# Reading a minibinder's interface with an SMI1/KNR4 family protein

The target is an SMI1/KNR4 family protein: MNAGLERLVSLLEVNEPLAPRPATDWSQVEARLGHSLPSDYQALVGELGGGRLDGYLWLLEPDCPNRHYDLVTTDKDQTQILAELWEAGEERPIELVNSGAQVFPWAVTDNGECLYWFARPNVSADDWTIAVNEARGSEWEFFPAGCVEFLDGILSRTLESEILWSRFPTEPHEFRRSATFL

The starting minibinder is: KKFGFTLEELIEEFDEKEERYEEYVEEALERLKNGNNPSAIFKLLDNRKERFIIFYKDFMKLVEELEKEQ

Folding the sequences together gives this model.
């Protein structure tokens, strides 16, 4: 297990009984998405599943029973939403314009912020970084980290976001799997 | 006690998340006034509403569990 993932998991109180999760067929998920997925995300979801972190941030997972937290559904929906906003004249961040990168969602928040991979062309998914988009406007934030490193940094307060809710993270850290909310 | 929080703390969280939901709606309406794409804004509003409903249902379950423990 990645040392960053081990540290992240050790910070969390998982309040559900531990049940074995079926193995995810990641190549099938990638085929449905039309893009690759970073290996740190695959390991994170493999360990925890999808769910709600600190009552605020939702880690998306494939085949989620709730469509609003499903990885594949969210990828399709958010791609369409962003395209429509930009066609209507909403400002794109200069980082996307200059790089030619795409964004692919991996988490959302209760306040409607969306967390993406910043997927520069010709870069392996394992080297994608993180972007955060403001729910109530066109503000974007970029972090030179993968999703596991980002979450570890946020929970340990060695990274800060100006876009995410100012009270997040909260302690003690809690993870509740998606099935808790059906 | 058993849950690590009180009913008052749970209600305070609800009030804060409801206020943030209301702020989101107000901002989305401002985006409509400023000529943003209505279709995209309505999709964002729908997604935000469904997330609040999920939170609300969880809140109701937690309140019921706290009442059972009494």
């Amino acid at each position: 297990m990645n040392a960053g993932l081990e540290r992240l998991v050790s910070l969390l109180e998982v309040n559900e009984p531990l049940a074995p999760r079926p193995a995810t067929d990641w190549s099938q998920v990638e085929a449905r998405l039309g893009h690759s997925l970073p290996s740190d995300y695959q390991a994170l979801v493999g360990e925890l599943g999808g769910g709600r972190l600190d009552g605020y941030l939702w880690l998306l997972e494939p085949d989620c029973p709730n469509r609003h937290y499903d990885l594949v559904t969210t990828d399709k929906d958010q791609t369409q939403i962003l395209a429509e906003l930009w066609e209507a004249g909403e400002e794109r961040p200069i980082e996307l314009v200059n790089s030619g990168a795409q964004v692919f969602p991996w988490a959302v928040t209760d306040n409607g912020e969306c967390l993406y991979w910043f997927a520069r062309p010709n870069v392996s998914a394992d080297d994608w970084t993180i972007a955060v988009n403001e729910a109530r406007g066109s503000e974007w934030e970029f972090f030179p980290a993968g999703c596991v490193e980002f979450l570890d940094g946020i929970l340990s307060r060695t990274l800060e976001s100006e876009i995410l809710w100012s009270r997040f993270p909260t302690e003690p850290h809690e993870f509740r799997r998606s099935a808790t909310f059906l | 006690k058993k849950f690590g929080f009180t009913l008052e703390e749970l209600i305070e969280e609800f009030d804060e998340k409801e206020e943030r939901y209301e702020e989101y709606v107000e901002e989305a309406l401002e985006r409509l006034k400023n000529g943003n794409n209505p279709s995209a804004i309505f999709k964002l509003l729908d997604n935000r509403k469904e997330r609040f409903i999920i939170f609300y249902k969880d809140f109701m379950k937690l309140v019921e569990e706290l009442e059972k423990e009494q």

Every structure and every change in binding described here is a computational prediction, not a measurement.

## Charged contacts on the two helices

The starting sequence is the first template, the best design so far, on which swaps are made. With K17M and R51Q together, predicted binding goes down sharply. In the template, Lys17 on helix 1 forms a salt bridge with target Asp110 and a hydrogen bond to the backbone of target Gly55, while Arg51 on helix 2 lies against target Tyr69 and Val108. With both positive charges removed, the binder cannot be placed reliably. Either swap could be responsible, and neither is kept.

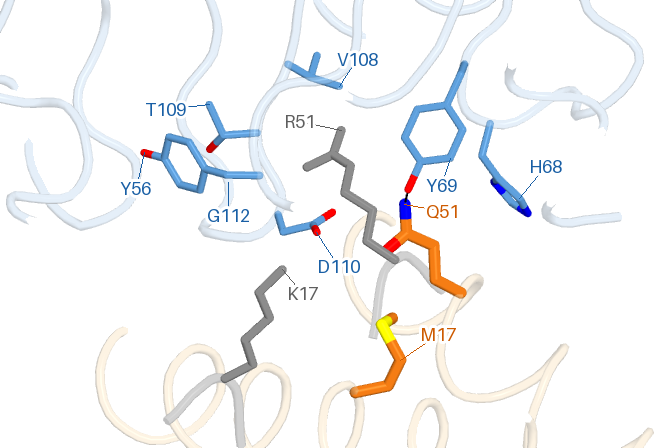
K17M and R51Q, with old side chains in gray, new ones in orange, and target residues including Tyr69, Val108 and Asp110 in blue. These views use one predicted model apiece and draw its polar contacts as dashes; a bond that most other predictions lack is treated as absent in the text.

The next design pairs E23Q with D58F, which greatly weakens predicted affinity. Binder Glu23, on helix 1, normally pairs with target Arg136. Binder Asp58, on helix 2, pairs with target Arg52 and Arg176 and touches target Phe181. Neutral replacements cannot form these salt bridges, which may be why no dependable complex emerges, although the two effects cannot be separated. The template stands.

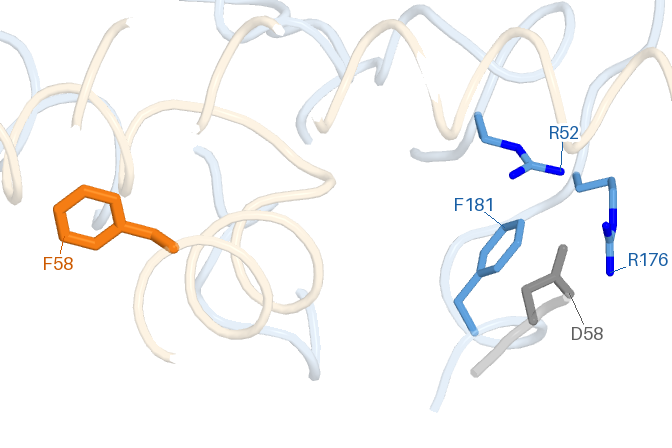
D58F laid onto the earlier pose, beside target Arg52, Arg176 and Phe181.

Under R51V and K61A, both on helix 2, modelled binding is severely impaired. Binder Lys61 only grazes target Thr180, so suspicion falls on position 51, where a short valine might not reach target Tyr69 and Val108. That remains an inference, since Arg51 is not changed alone and the new structure is too uncertain to read. Both swaps are dropped.

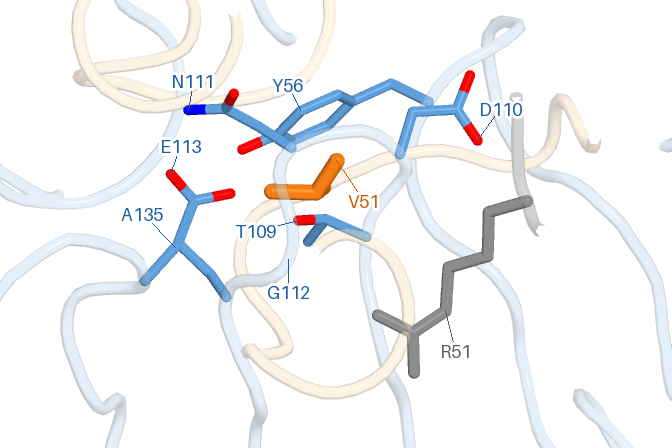
R51V laid onto the earlier pose, with target residues including Tyr56, Asp110 and Asn111.

## The early turns of helix 2

Per the model, A40V probably lowers affinity for the target. Binder Ala40 rests on target Leu85, and its backbone hydrogen-bonds to target Glu84. Valine instead presses on target Ile81 and Glu84, and the backbone bond disappears, as does the bond from binder Ser39 to the same glutamate. The branched side chain seems too bulky for this close approach, so alanine stays.

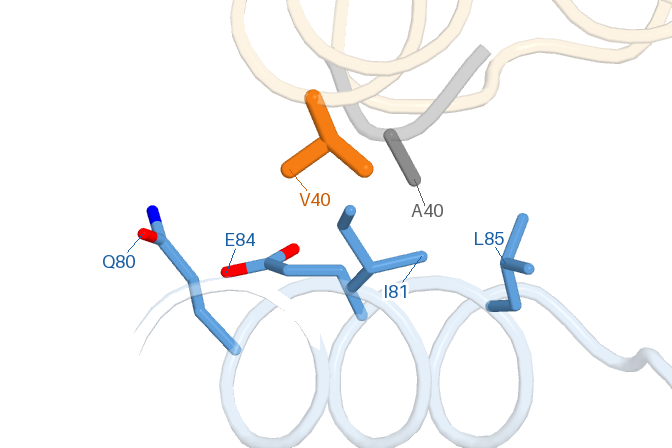
A40V among target Gln80, Ile81, Glu84 and Leu85.

In this model, R48Q appears to leave the binder far better at binding the target. Glutamine keeps arginine's hydrogen bond to the backbone of target Asp110 but gives up the packing against target Asn111. Elsewhere, binder Glu27 gains a salt bridge with target Arg136 and binder Arg51 bonds to the backbone of target His68, while the losses include binder Asp58's bridge to target Arg52. A shorter, neutral side chain may let the helices settle more comfortably, though these trades do not clearly explain so large a gain. This design becomes the template.

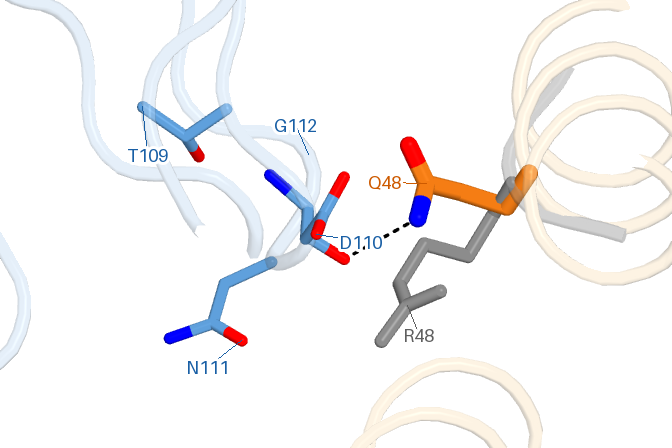
R48Q beside target Thr109, Asp110, Asn111 and Gly112.

With K43L, predicted binding goes down. Binder Lys43 does two jobs: its hydrocarbon stem lies on target Ile81, and its charged tip pairs with target Glu84. Leucine touches target Ile81 and Asp77 but cannot make a salt bridge, which suggests that packing alone is not enough here. Lysine stays.

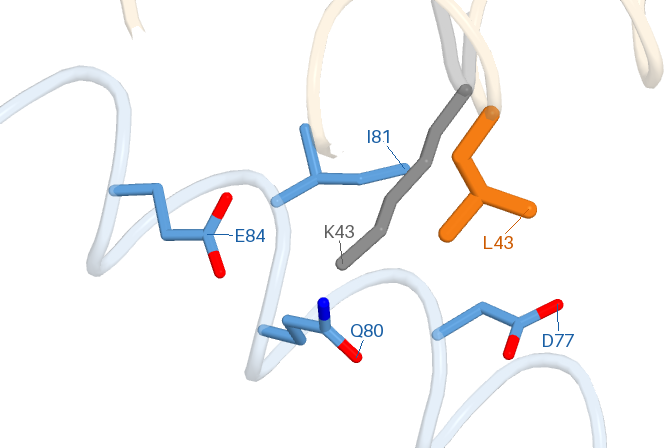
K43L near target Asp77, Gln80, Ile81 and Glu84.

## Helix 1, position 43 and the connecting loop

The helix 1 swap R20W improves computed affinity for the target. Binder Arg20 hydrogen-bonds to target Asn111 and leans on both that residue and target Trp165. Tryptophan loses the bond but keeps the packing and extends it to target Tyr56 and Asp110, while its backbone bonds to target Arg136. The broad indole ring probably covers this partly aromatic patch better than a flexible arginine does. Trp20 joins Gln48 in the template.

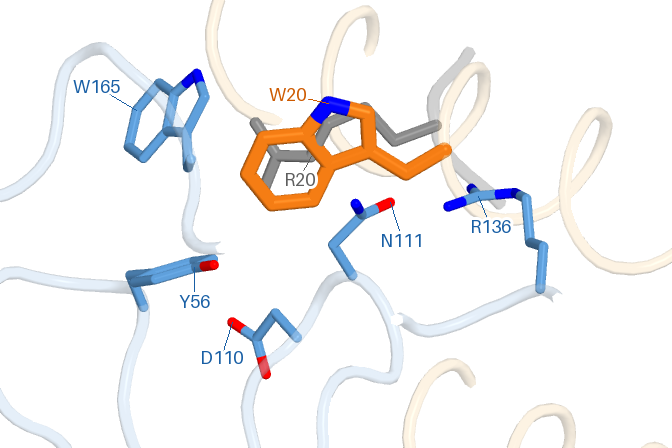
R20W with target Tyr56, Asp110, Asn111, Arg136 and Trp165.

On this new template, binding under K43L is predicted to be badly impaired. The swap again removes the charge that pairs with target Glu84, and this time the model finds no convincing way to seat the binder. The contacts do not show why the penalty is larger, and the swap is discarded.

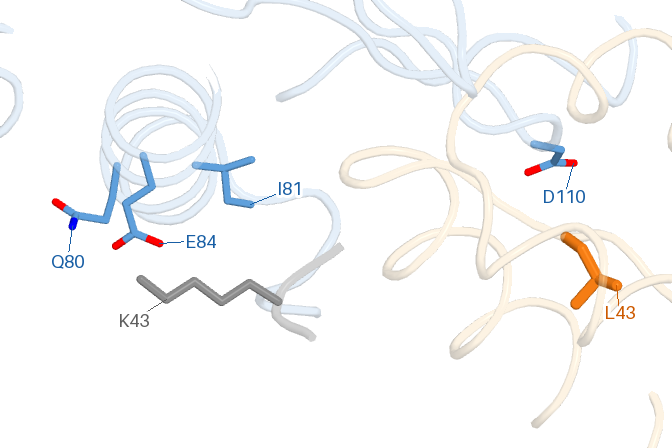
K43L laid onto the earlier pose, with target Gln80, Ile81, Glu84 and Asp110.

According to the model, R31H probably lowers affinity. Binder Arg31 reaches from helix 1 to form a salt bridge with target Glu90, whereas histidine, shorter and mostly uncharged, makes no lasting contact. The backbone bond from binder Trp20 to target Arg136 also goes. New contacts elsewhere apparently fail to compensate, so the template keeps Arg31.

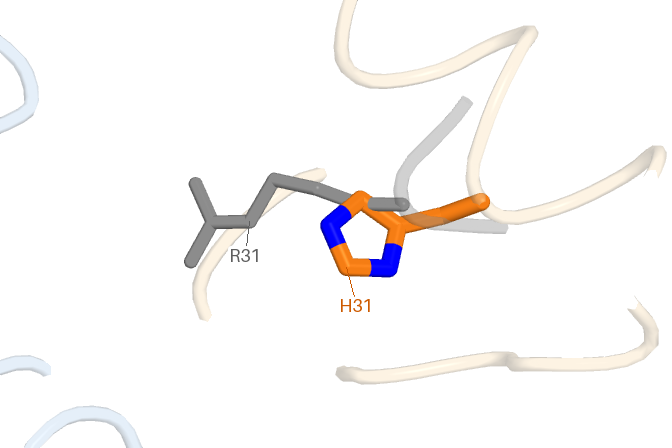
R31H, with the old binder laid onto the new pose and no target residue near enough to draw.

In this model, E27A and N36S together appear to make the binder better at binding the target. On helix 1, alanine touches target Arg136 just as glutamate does in the template. In the loop, binder Asn36 only brushes target Ala88, but serine rests against target Glu90 and hydrogen-bonds to it. Binder Arg31 also gains packing against target Arg136. The new loop bond is a plausible cause, but neither swap can be credited alone. Both enter the template.

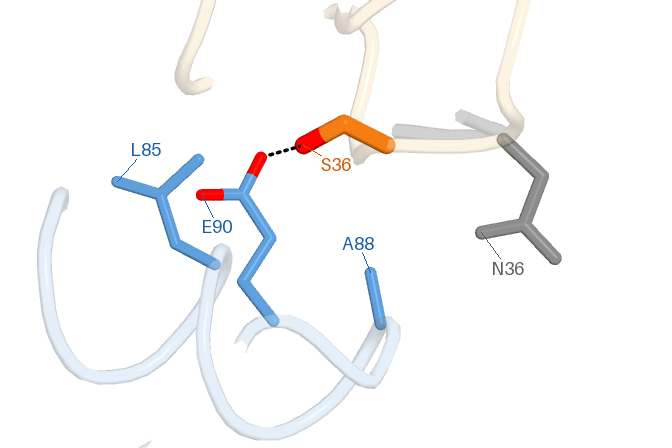
N36S beside target Leu85, Ala88 and Glu90.

## Side chains along the helical faces

With I54V, predicted binding stays about where it is. Binder Ile54, on helix 2, sits against target Tyr69 and Phe181. Valine keeps both partners and also touches target Trp58. This aromatic cluster seems to accept either branched hydrophobic residue, and with no clear gain the template retains isoleucine.

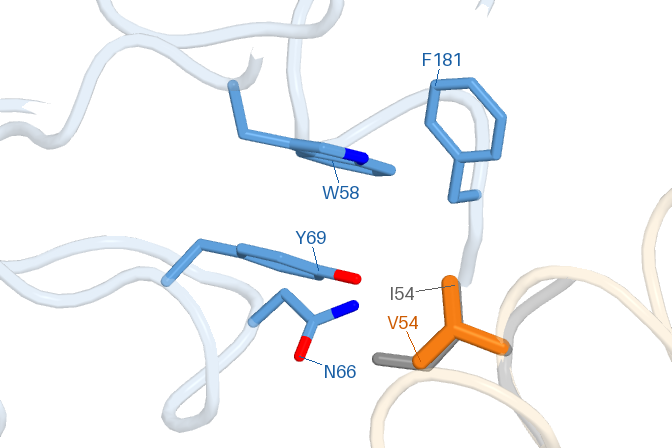
I54V among target Trp58, Asn66, Tyr69 and Phe181.

Made on the current template, K43L greatly weakens expected affinity. Binder Lys43 now hydrogen-bonds to target Gln80 instead of bridging to target Glu84, while still lying on target Ile81. Leucine yields no trustworthy complex and is dropped. Across templates, the common thread seems to be lysine's polar tip, whichever partner it takes.

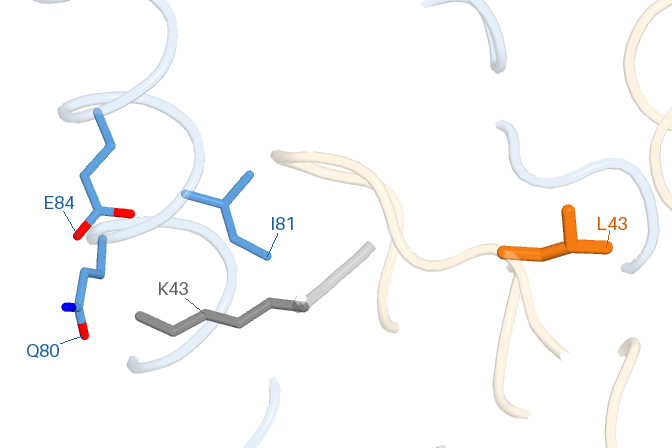
K43L laid onto the earlier pose, next to target Gln80, Ile81 and Glu84.

Modelled binding under Y24M is impaired. Binder Tyr24, on helix 1, covers target Gly112 and Ala135, whereas methionine reaches only the alanine. Some contacts appear elsewhere, but binder Ser39 loses its bond to target Glu84, and binder Arg51 lets go of target His68. A flat ring may suit these small target residues better than a flexible chain, and tyrosine stays.

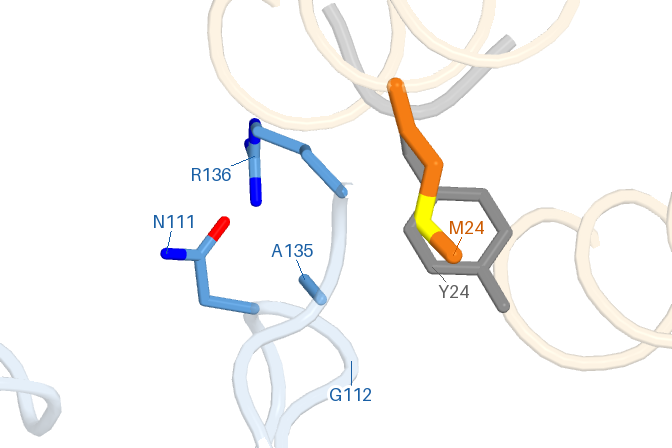
Y24M with target Asn111, Gly112, Ala135 and Arg136.

Per the model, E23D probably does little to affinity. Binder Glu23 forms a salt bridge with target Arg136, which aspartate, one carbon shorter, hardly reaches. This suggests that the bridge itself contributes little, although the retained negative charge could still matter. The template is unchanged.

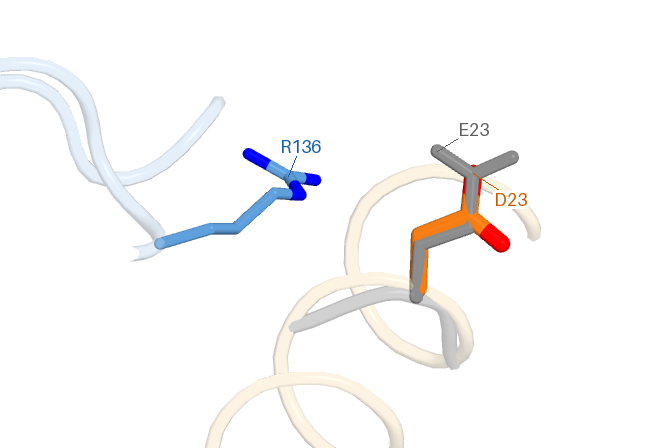
E23D beside target Arg136.

## The chain ends and helix 2

In this model, K1N appears to leave the binder no better or worse at binding. Neither lysine nor asparagine at the binder's N terminus stays in contact with the target, so a neutral result is unsurprising. The swap is not carried forward.

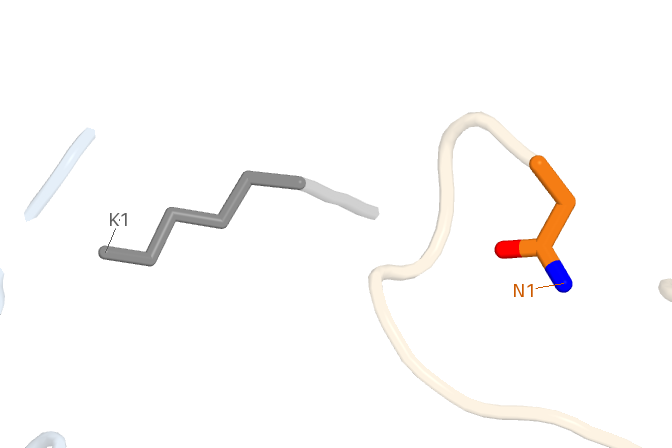
K1N, with the old binder laid onto the new pose and no target residue within drawing range.

With K43F, computed binding falls steeply. Phenylalanine cannot reproduce binder Lys43's hydrogen bond to target Gln80, and its rigid ring may fit poorly against target Ile81, though there is no reliable structure to check. As with leucine, a purely hydrophobic side chain seems ill suited to this position, and lysine remains.

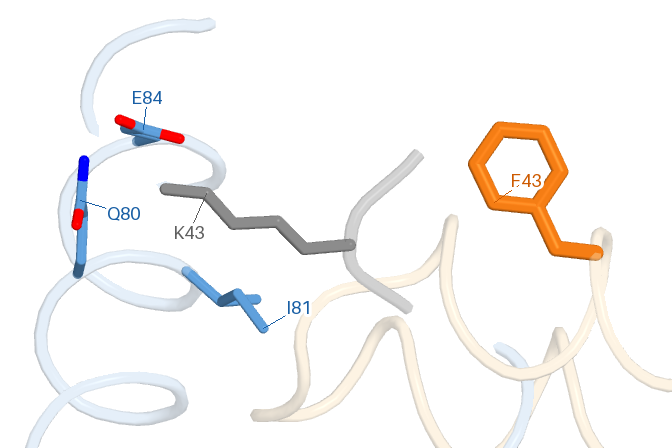
K43F laid onto the earlier pose, near target Gln80, Ile81 and Glu84.

The swap E67K leaves predicted affinity essentially as it is. Position 67 lies near the end of the binder's helix 2, where neither side chain engages the target, which probably explains why even a charge reversal is tolerated. The template keeps glutamate.

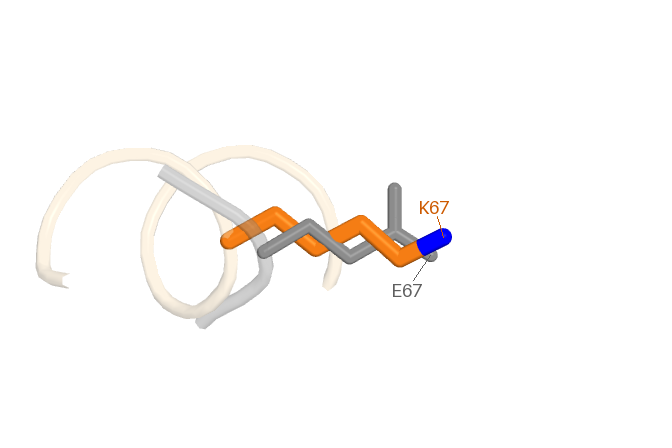
E67K, with no target residue close enough to show.

## The interface as a whole

The best design carries R20W, E27A, N36S and R48Q, and is predicted to bind far better than the start, with a confidently modelled interface: KKFGFTLEELIEEFDEKEEWYEEYVEAALERLKNGSNPSAIFKLLDNQKERFIIFYKDFMKLVEELEKEQ

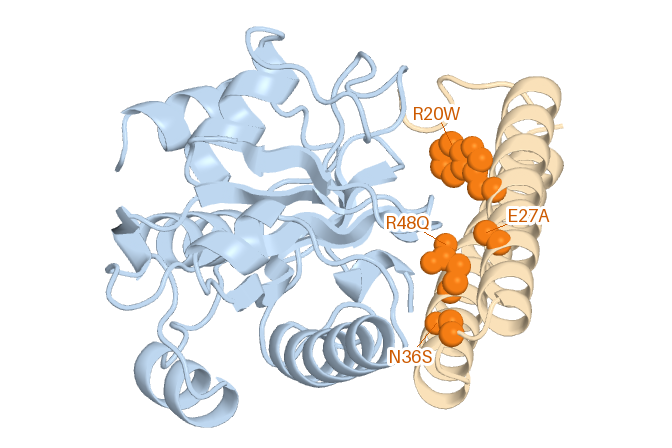
The final complex, with the target in pale blue, the binder in pale orange, and the side chains changed by R20W, E27A, N36S and R48Q as orange spheres.

On helix 1, the predictions favor aromatic rings: tryptophan at 20 against target Tyr56 and Trp165, and tyrosine at 24 over target Gly112 and Ala135. Complementary charges flank them, with binder Glu16, Lys17 and Arg31 meeting target Arg167, Asp110 and Glu90, respectively. A small hydrogen-bonding serine at loop position 36 is favored in combination with alanine at 27.

On helix 2, they favor a small residue at 40, lysine's long stem and polar tip at 43, and glutamine over arginine at 48, beside the backbone of target Asp110. Either isoleucine or valine serves at 54, against target Tyr69 and Phe181. Binder Lys17, Arg51 and Asp58 look worth keeping, although that evidence comes only from paired swaps.

The predictions argue against added bulk at 40, leucine or phenylalanine at 43, losing the ring at 24, and giving up the long positive side chain at 31. They are largely indifferent to a shorter acid at 23 and to the swaps at the chain ends, away from the target.